Antibody side chains at the surface of ribosome hibernation promoting factor

The target is bacterial ribosome hibernation promoting factor, or a domain of it: MKINFSFRHMDSSEAIKNHVSAKLQRLERFEDQEMAIDTTFSVVKFQKTAEFRVSGANGTFLQTETREDLFEAIDVAIDKLDRQLSRAKAKRKHHKGNQAATPHEIG

The starting binder is an antibody Fv: VH: QVQLVQSGAEVKKPGASVKVSCKGSGYTSREAIIHWVRQAPGQRLEWIGEIFLYSGVTKYNQKFKGRVTLTVDISASTAYMELSSLRSEDTAVYYCARQEVISNNTIWGQGTLVTVSS VL: DVVMTQSPLSLPVTPGEPASISCRSSQSLLYSNGNNPLNWYLQKPGQSPQLLIYGASNRASGVPDRFSGSGSGTDFTLKISRVEAEDVGVYYCMQSLQIPHTFGQGTKVEIK

Predicted structure:
Amino acid sequence: MKINFSFRHMDSSEAIKNHVSAKLQRLERFEDQEMAIDTTFSVVKFQKTAEFRVSGANGTFLQTETREDLFEAIDVAIDKLDRQLSRAKAKRKHHKGNQAATPHEIG
Amino acid sequence: QVQLVQSGAEVKKPGASVKVSCKGSGYTSREAIIHWVRQAPGQRLEWIGEIFLYSGVTKYNQKFKGRVTLTVDISASTAYMELSSLRSEDTAVYYCARQEVISNNTIWGQGTLVTVSS
Amino acid sequence: DVVMTQSPLSLPVTPGEPASISCRSSQSLLYSNGNNPLNWYLQKPGQSPQLLIYGASNRASGVPDRFSGSGSGTDFTLKISRVEAEDVGVYYCMQSLQIPHTFGQGTKVEIK
């Protein structure tokens, strides 16, 4: 899993990178051979935006959140991204006819 | 101007502990890191560690790991540094500094003199 | 630990003249995103340190434009274009790339 960081209207931040990298760790369970995550952070007045774009063999997924607290926006966006990836994974297994005897548990 | 207010000077014996407080204004957000830095007489500044207010995650200078504990009371807008097993070489002025993560604006406390005498 | 070395350690200046302080790190501070986490602080007599420059070249809020920072990798410079009497004190560079964060020895700037 490759994570890229972009900062708009703000300097780069080790605190942001560390927090995001730790939170994105759980997405490794969806990793394919070419999964990349582009992260973008911006501040306009009191509005702070976190954007996450996952690109891989199974398609592209996007989540964007804006809050007055950037770390809250990050956490919400990643939670939503996780759910989006989980639903997409479950849909792929259903269309394959569930030929593998995998226990069904969707988080 | 916003400033951090630190607790008063302390005199300690070797082997004791000291807990220095660092109080901010009631309007501080959690998008900040509190750093602790000391300066022994005639010496350069020395970084002790930091605490990220949003997550509570701490990082320590290995020189002090095992003897230093950083904590924060968010409701009181107060950060604490506790240093145990004091030695005479721990005699220094101890500073806290609050770094805003997004703007990098940083403000410092006035310093707290800790004297360790045998 | 990353060793930070300042030069000169003492800098007598005449008001109105420029001043320059060098800081060298024992290893490159250039981060993968192109940033150099190198800060400059001024400690005026009897006061706490104050941030002047962050990220090698960015002035902190409220810092006069006569202060400028430059450099990348291992070599960094703080310049004061026209020294004023209020600029006296000890100047420190600090790296925050690696833990522990480390400071230079300090450069004492004083009016001669």
């Amino acid at each position: 899993m490759k994570i890229n960081f972009s900062f708009r209207h703000m300097d780069s931040s080790e605190a942001i990178k560390n927090h995001v990298s730790a939170k994105l760790q759980r997405l490794e369970r969806f990793e394919d051979q070419e999964m990349a995550i582009d992260t973008t952070f911006s501040v306009v007045k009191f509005q702070k935006t976190a954007e996450f774009r996952v690109s891989g063999a199974n398609g592209t997924f996007l989540q964007t959140e804006t809050r007055e607290d950037l770390f809250e926006a990050i956490d919400v966006a990643i939670d939503k991204l996780d759910r989006q990836l989980s639903r997409a994974k479950a849909k792929r297994k259903h269309h394959k006819g569930n030929q593998a005897a995998t226990p069904h548990e969707i988080g | 101007q916003v400033q951090l207010v630190q607790s008063g000077a302390e005199v300690k014996k070797p082997g004791a502990s000291v807990k220095v407080s660092c109080k901010g204004s009631g309007y501080t957000s959690r998008e900040a890191i509190i750093h602790w830095v000391r300066q022994a007489p005639g010496q350069r500044l020395e970084w002790i560690g930091e605490i990220f207010l949003y997550s509570g995650v701490t990082k320590y200078n290995q020189k002090f790991k095992g003897r230093v504990t950083l904590t924060v009371d968010i409701s009181a807008s107060t950060a604490y540094m506790e240093l145990s097993s004091l030695r005479s070489e721990d005699t220094a002025v101890y500073y806290c500094a609050r770094q805003e993560v997004i703007s990098n604006n940083t403000i410092w406390g006035q310093g707290t003199l800790v004297t360790v005498s045998s | 630990d990353v060793v930070m070395t300042q030069s000169p350690l003492s800098l007598p200046v005449t008001p109105g003249e420029p001043a320059s302080i060098s800081c060298r790190s024992s290893q490159s501070l250039l981060y993968s995103n192109g940033n150099n986490p190198l800060n400059w602080y001024l400690q005026k007599p009897g006061q706490s340190p104050q941030l002047l420059i962050y990220g090698a070249s960015n002035r902190a809020s409220g810092v006069p434009d006569r202060f400028s920072g430059s450099g990348s990798g291992t070599d960094f410079t703080l310049k004061i274009s026209r020294v004023e009497a209020e600029d006296v004190g000890v100047y420190y560079c600090m790296q925050s790339l690696q833990i522990p964060h480390t400071f230079g020895q300090g450069t004492k700037v004083e009016i001669k």

The site on the target spans a loop from Met10 to Ser13, the helix from Glu14 to His19, strand residues Val43 and Lys48, and a loop and helix from Glu68 to Asp75. Numbering is sequential along each chain, and binder residues are marked heavy or light. All structures and outcomes here are computed, and none is measured in an experiment. Each mutant is compared with the working design, meaning the best so far.

Problem: What does heavy p.Arg30Asn do in CDR-H1?

Solution: It brings a large predicted loss. Heavy Arg30 only grazes target Asp69, and the mutant cannot be placed reliably. Losing a positive charge near an acidic patch may matter, but so faint a contact explains little.

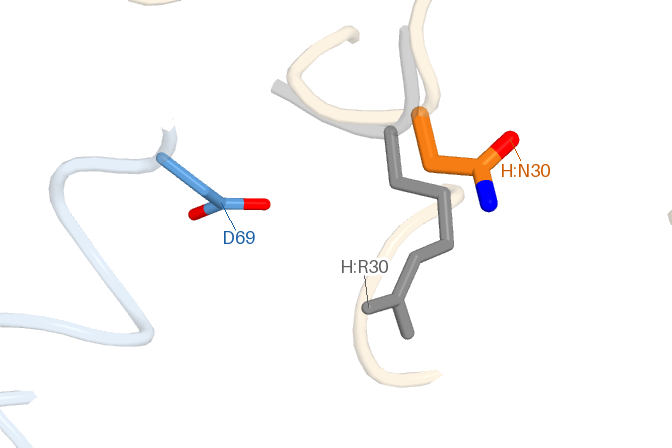
Heavy p.Arg30Asn is laid onto the earlier pose beside target Asp69, with the old side chain gray, the new one orange and the target blue. Throughout, dashed lines are the polar contacts of just the one model drawn; some don't hold up in repeat predictions, and the text doesn't count them.

Problem: How does heavy p.Phe52Ile fare in CDR-H2?

Solution: The mutant ranks far worse. Heavy Phe52 rests against target Phe71, whereas isoleucine yields no dependable pose. Both side chains are hydrophobic, so shape is the likelier cause.

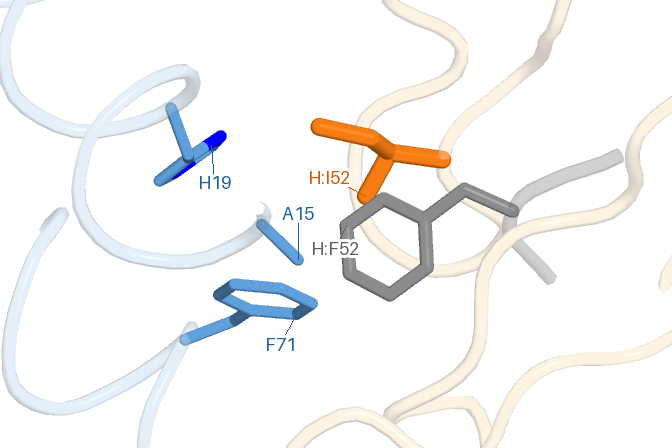
Heavy p.Phe52Ile is shown with target Ala15, His19 and Phe71.

Problem: What follows from heavy p.Glu31Trp/light p.Tyr54Arg?

Solution: The pair is predicted to impair binding greatly. Heavy Glu31 in CDR-H1 forms a salt bridge with target Lys48 and a hydrogen bond to the backbone of target Leu70. Light Tyr54, in the framework, hydrogen-bonds to target Asp11. The mutant's placement is uncertain, and either change could be responsible.

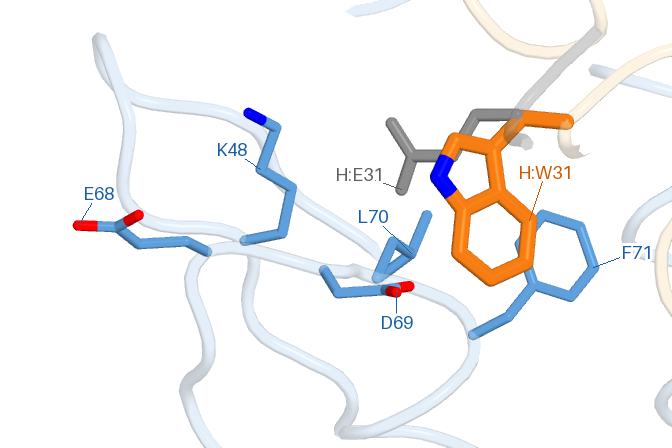
Heavy p.Glu31Trp appears with target Lys48, Asp69, Leu70 and Phe71.

Problem: How does heavy p.Tyr54Trp compare in CDR-H2?

Solution: It ranks worse. Heavy Tyr54 lies against target His19, Asp69 and Phe71 and hydrogen-bonds to target Asp75. Tryptophan gives no trustworthy pose, perhaps because its larger ring cannot match tyrosine's combination of fit and hydroxyl position.

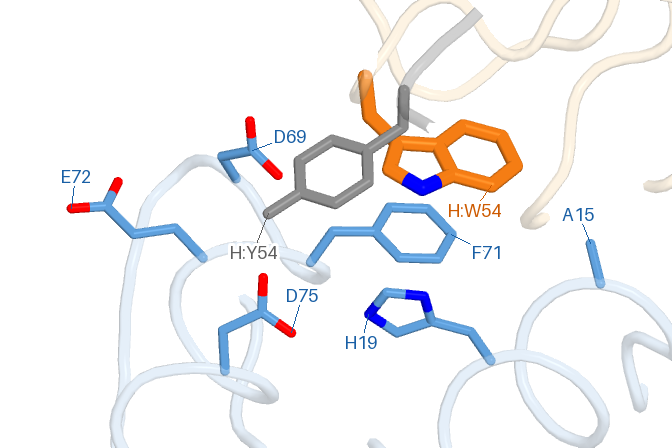
Heavy p.Tyr54Trp is drawn with target His19, Phe71 and Asp75.

Problem: What is the effect of heavy p.Glu31Asp?

Solution: Predicted binding is about the same, and the working design stays. The shorter acid loses the salt bridge to target Lys48 but hydrogen-bonds to the target backbone at Phe71 as well as Leu70. Heavy Ser29 and Arg30 gain hydrogen bonds to target Asp69, and heavy Arg30 pairs with target Glu72, while heavy Tyr54 leaves target His19. These shifts may cancel out.

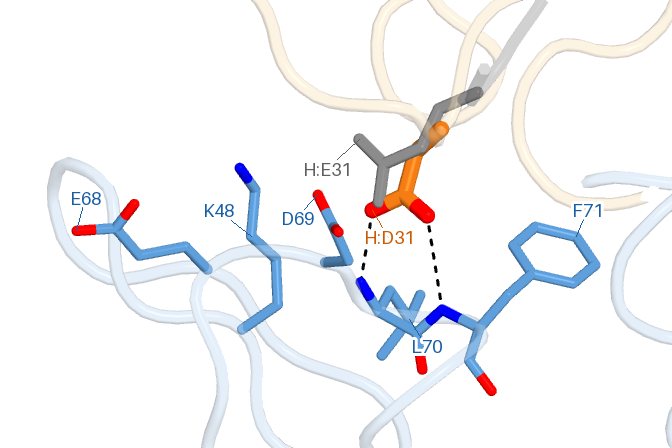
Heavy p.Glu31Asp is shown with target Lys48, Asp69, Leu70 and Phe71.

Problem: What happens with heavy p.Tyr54Val?

Solution: This mutant is predicted to bind far more weakly. Its position on the target is unresolved, but valine is presumably too short to cover target His19 and Phe71, and it has no hydroxyl to offer target Asp75.

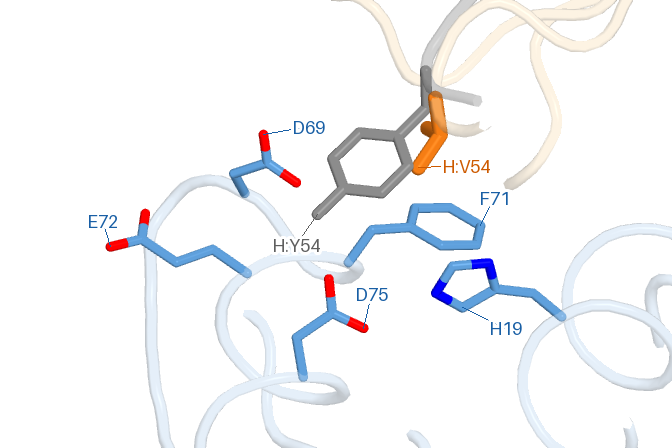
Heavy p.Tyr54Val appears with target His19, Phe71 and Asp75.

Problem: What does light p.Asn33Asp do in CDR-L1?

Solution: It gives a large predicted gain and enters the working design. Light Asp33 keeps the hydrogen bond to target Ser12 and adds a salt bridge with target Lys17. Aspartate is nearly the same shape as asparagine, so it probably supplies a complementary charge without spoiling the fit. New packing also joins heavy Val101 to target Ile16, light Asn35 to target Ser12, and light Pro37 to target Glu14.

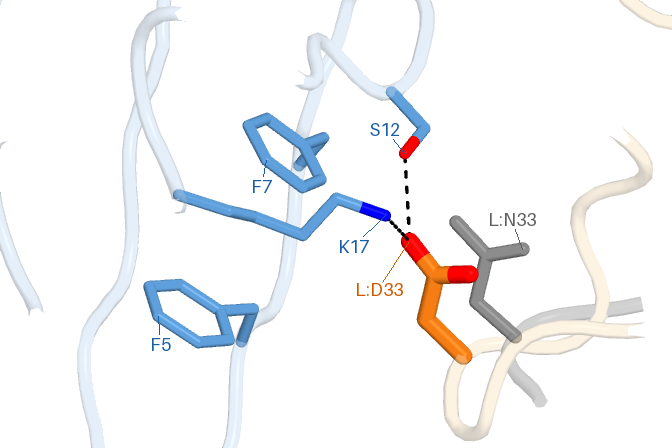
Light p.Asn33Asp is drawn with target Ser12 and Lys17.

Problem: How does heavy p.Ile102Lys fare in CDR-H3?

Solution: The predicted loss is large. Heavy Ile102 nestles among target Met10, Val43, Lys48 and Leu70, and no convincing pose emerges with lysine. A positive charge probably suits neither this largely hydrophobic patch nor the target lysine at its edge.

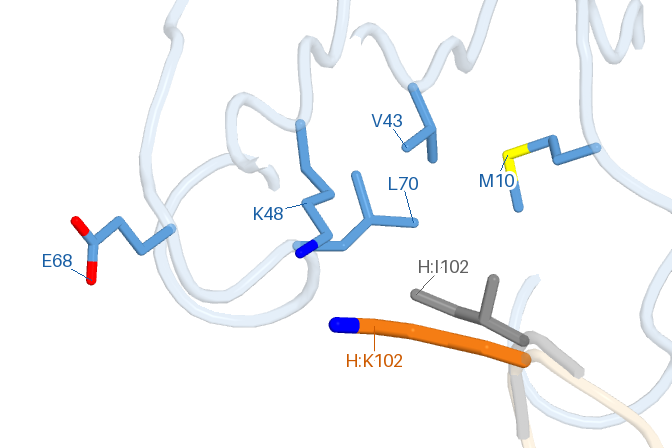
Heavy p.Ile102Lys is shown with target Met10, Val43, Lys48 and Leu70.

Problem: What follows from light p.Tyr31Asn/light p.Gln98Glu?

Solution: The pair is predicted to improve binding, and both changes are kept. In CDR-L1, light Tyr31 leans on target Lys17, whereas the smaller asparagine hydrogen-bonds to target Glu14, an acid suited to its amide. Light Pro37 loses touch with that glutamate. Light position 98, in CDR-L3, makes no lasting target contact before or after, but neither change is tested alone, so the credit cannot be divided.

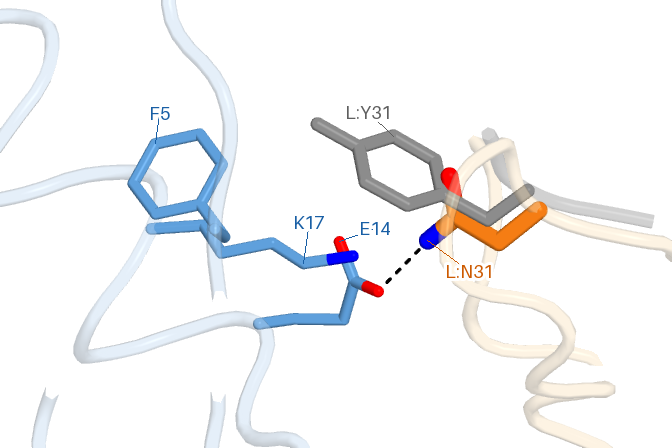
Light p.Tyr31Asn appears with target Phe5, Glu14 and Lys17.

Problem: What is the effect of light p.Pro37Leu in CDR-L1?

Solution: The mutant is predicted to bind more tightly and becomes the working design. Light Pro37 has no stable target contact, while leucine reaches target Glu14 and packs against it. Light Asn35 also trades packing for a hydrogen bond at target Ser12. These contacts seem to outweigh the new closeness of light Asp33 to the similarly charged target Glu14.

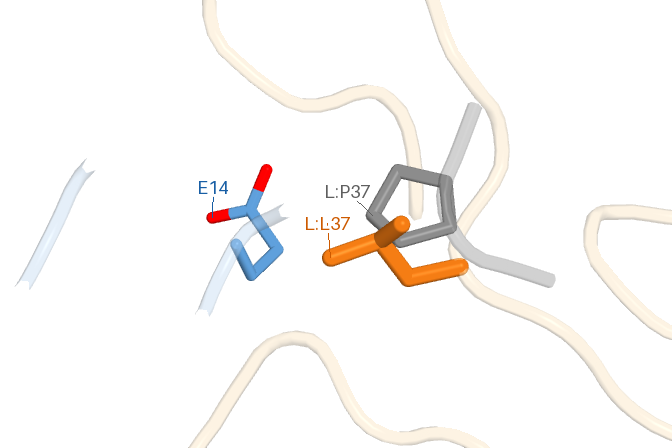
Light p.Pro37Leu is drawn beside target Glu14.

Problem: How does light p.Leu37Tyr compare?

Solution: It ranks far worse, so leucine stays. Tyrosine still lies against target Glu14 and even adds a hydrogen bond to it, while heavy Tyr54 loses contact with target Glu72. The contacts do not explain so large a drop, though the ring may be too bulky here.

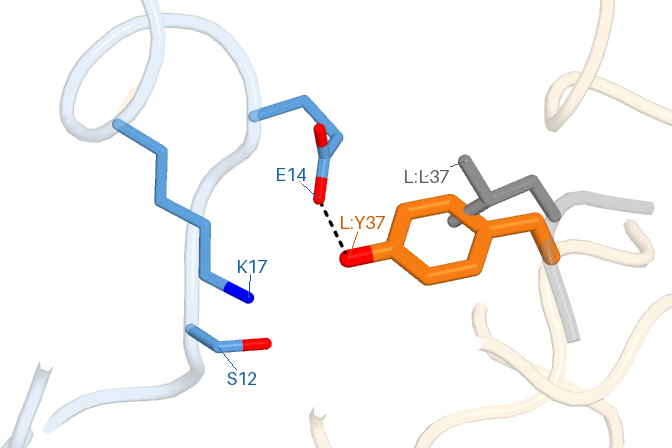
Light p.Leu37Tyr is shown with target Ser12, Glu14 and Lys17.

Problem: What happens with heavy p.Phe52Leu?

Solution: The ranking is essentially unchanged, and phenylalanine stays. Heavy Phe52 now touches target His19 and Phe71. Leucine keeps only the latter, and heavy Tyr54 loses a hydrogen bond to the backbone of target Phe71. A ring thus seems dispensable. Isoleucine's earlier loss may reflect its branching next to the backbone, although that mutant has a different light chain.

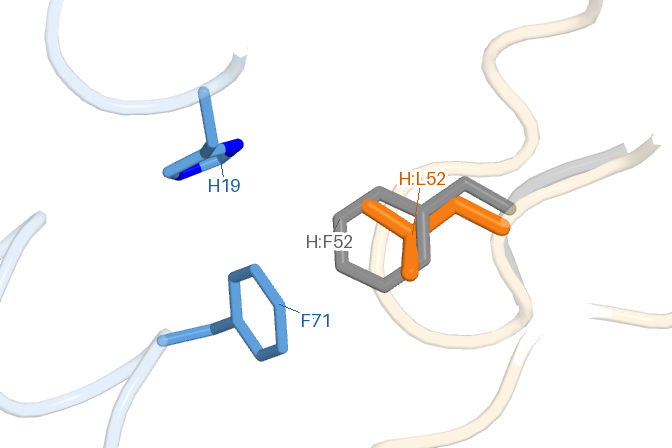
Heavy p.Phe52Leu appears with target His19 and Phe71.

Problem: What does heavy p.Glu31Asp/light p.His101Tyr do?

Solution: The result is a predicted loss. Heavy Asp31 gives up the salt bridge to target Lys48 and the backbone bond to target Leu70, yet remains near the negative target Asp69, which heavy Tyr54 stops touching. Light position 101, in CDR-L3, has no persistent target contact with either side chain. The aspartate alone is neutral in the starting design, so the loss could stem from light Tyr101, the altered background or the combination.

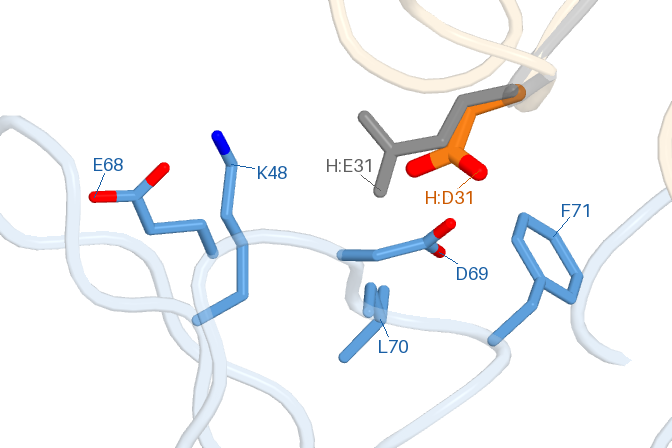
Heavy p.Glu31Asp is drawn with target Lys48, Asp69, Leu70 and Phe71.

Problem: How does heavy p.Ser55Gly/light p.Asp33Phe fare?

Solution: It is predicted to bind far more weakly. Light Phe33 lies against target Phe5 and Lys17 but cannot form the salt bridge, and glycine removes the faint contact between heavy Ser55, in CDR-H2, and target His19. Among other shifts, heavy Arg30 pairs with target Asp69, heavy Ile102 leaves target Val43, and light Asn35 switches its hydrogen bond from target Ser12 to Glu14. The missing charge is a plausible cause, but glycine may also loosen its loop.

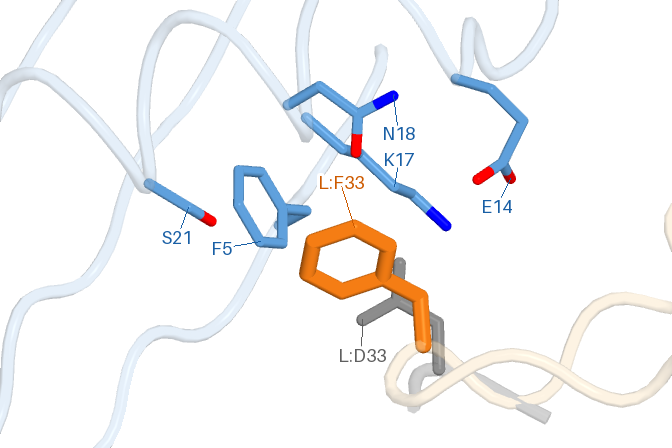
Light p.Asp33Phe is shown with target Phe5, Glu14 and Lys17, the old binder laid onto the new pose.

Problem: What follows from heavy p.Phe52Leu/heavy p.Ile102Leu?

Solution: Predicted binding holds about level, and neither change is kept. Heavy Leu52 again touches only target Phe71, whose backbone bond with heavy Tyr54 is lost. Heavy Leu102 retains target Lys48 but loses target Met10, Val43 and Leu70. Staying hydrophobic may therefore matter more here than the exact contacts.

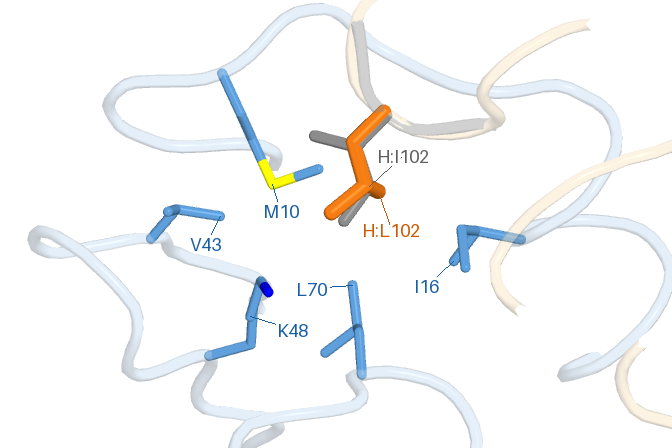
Heavy p.Ile102Leu appears with target Met10, Val43, Lys48 and Leu70.

Problem: What is the effect of heavy p.Tyr54Asn?

Solution: It causes a large predicted loss. Heavy Tyr54 spreads across target His19, Asp69, Phe71, Glu72 and Asp75, hydrogen-bonding to the last of these and to the backbone of target Phe71. Asparagine keeps only the packing against target Phe71, suggesting that polarity cannot substitute for the ring's reach.

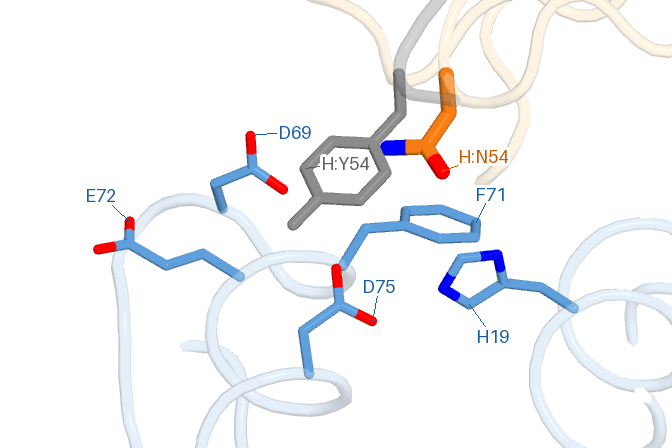
Heavy p.Tyr54Asn is drawn with target His19, Phe71, Glu72 and Asp75.

The best design overall carries light p.Tyr31Asn/light p.Asn33Asp/light p.Pro37Leu/light p.Gln98Glu. It ranks far better than the start, and its interface is predicted with confidence.

Its sequence is: VH: QVQLVQSGAEVKKPGASVKVSCKGSGYTSREAIIHWVRQAPGQRLEWIGEIFLYSGVTKYNQKFKGRVTLTVDISASTAYMELSSLRSEDTAVYYCARQEVISNNTIWGQGTLVTVSS VL: DVVMTQSPLSLPVTPGEPASISCRSSQSLLNSDGNNLLNWYLQKPGQSPQLLIYGASNRASGVPDRFSGSGSGTDFTLKISRVEAEDVGVYYCMQSLEIPHTFGQGTKVEIK

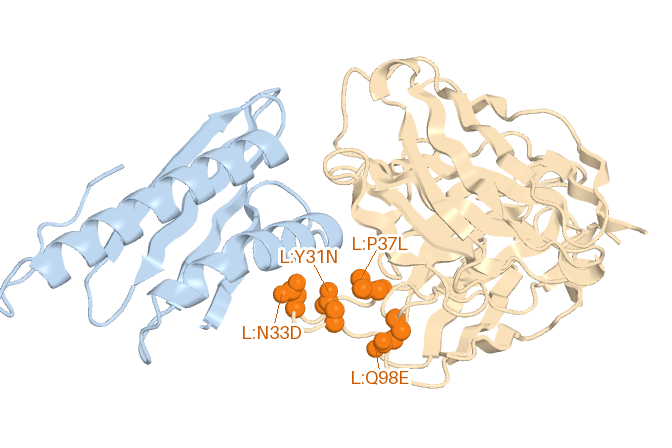
The whole final complex shows the target in pale blue and the binder in pale orange, with side chains that differ from the start as orange spheres.

The predictions favor a heavy chain that covers the surface around target Phe71. Heavy position 54 prefers tyrosine, which also bonds to target Asp75, over tryptophan, valine or asparagine. Heavy position 52 accepts phenylalanine or leucine, and heavy position 102 suits isoleucine, with leucine tolerated alongside heavy Leu52. At heavy position 31, glutamate reaches target Lys48, while aspartate is at best neutral.

On the light chain, the predictions favor aspartate at position 33, facing target Ser12 and Lys17, and leucine at position 37, against target Glu14. Light Asn31, which bonds to that glutamate, is supported only together with light Glu98. The predictions argue against asparagine at heavy 30, isoleucine at heavy 52, lysine at heavy 102 and tyrosine at light 37, where even an added hydrogen bond accompanies a large predicted loss.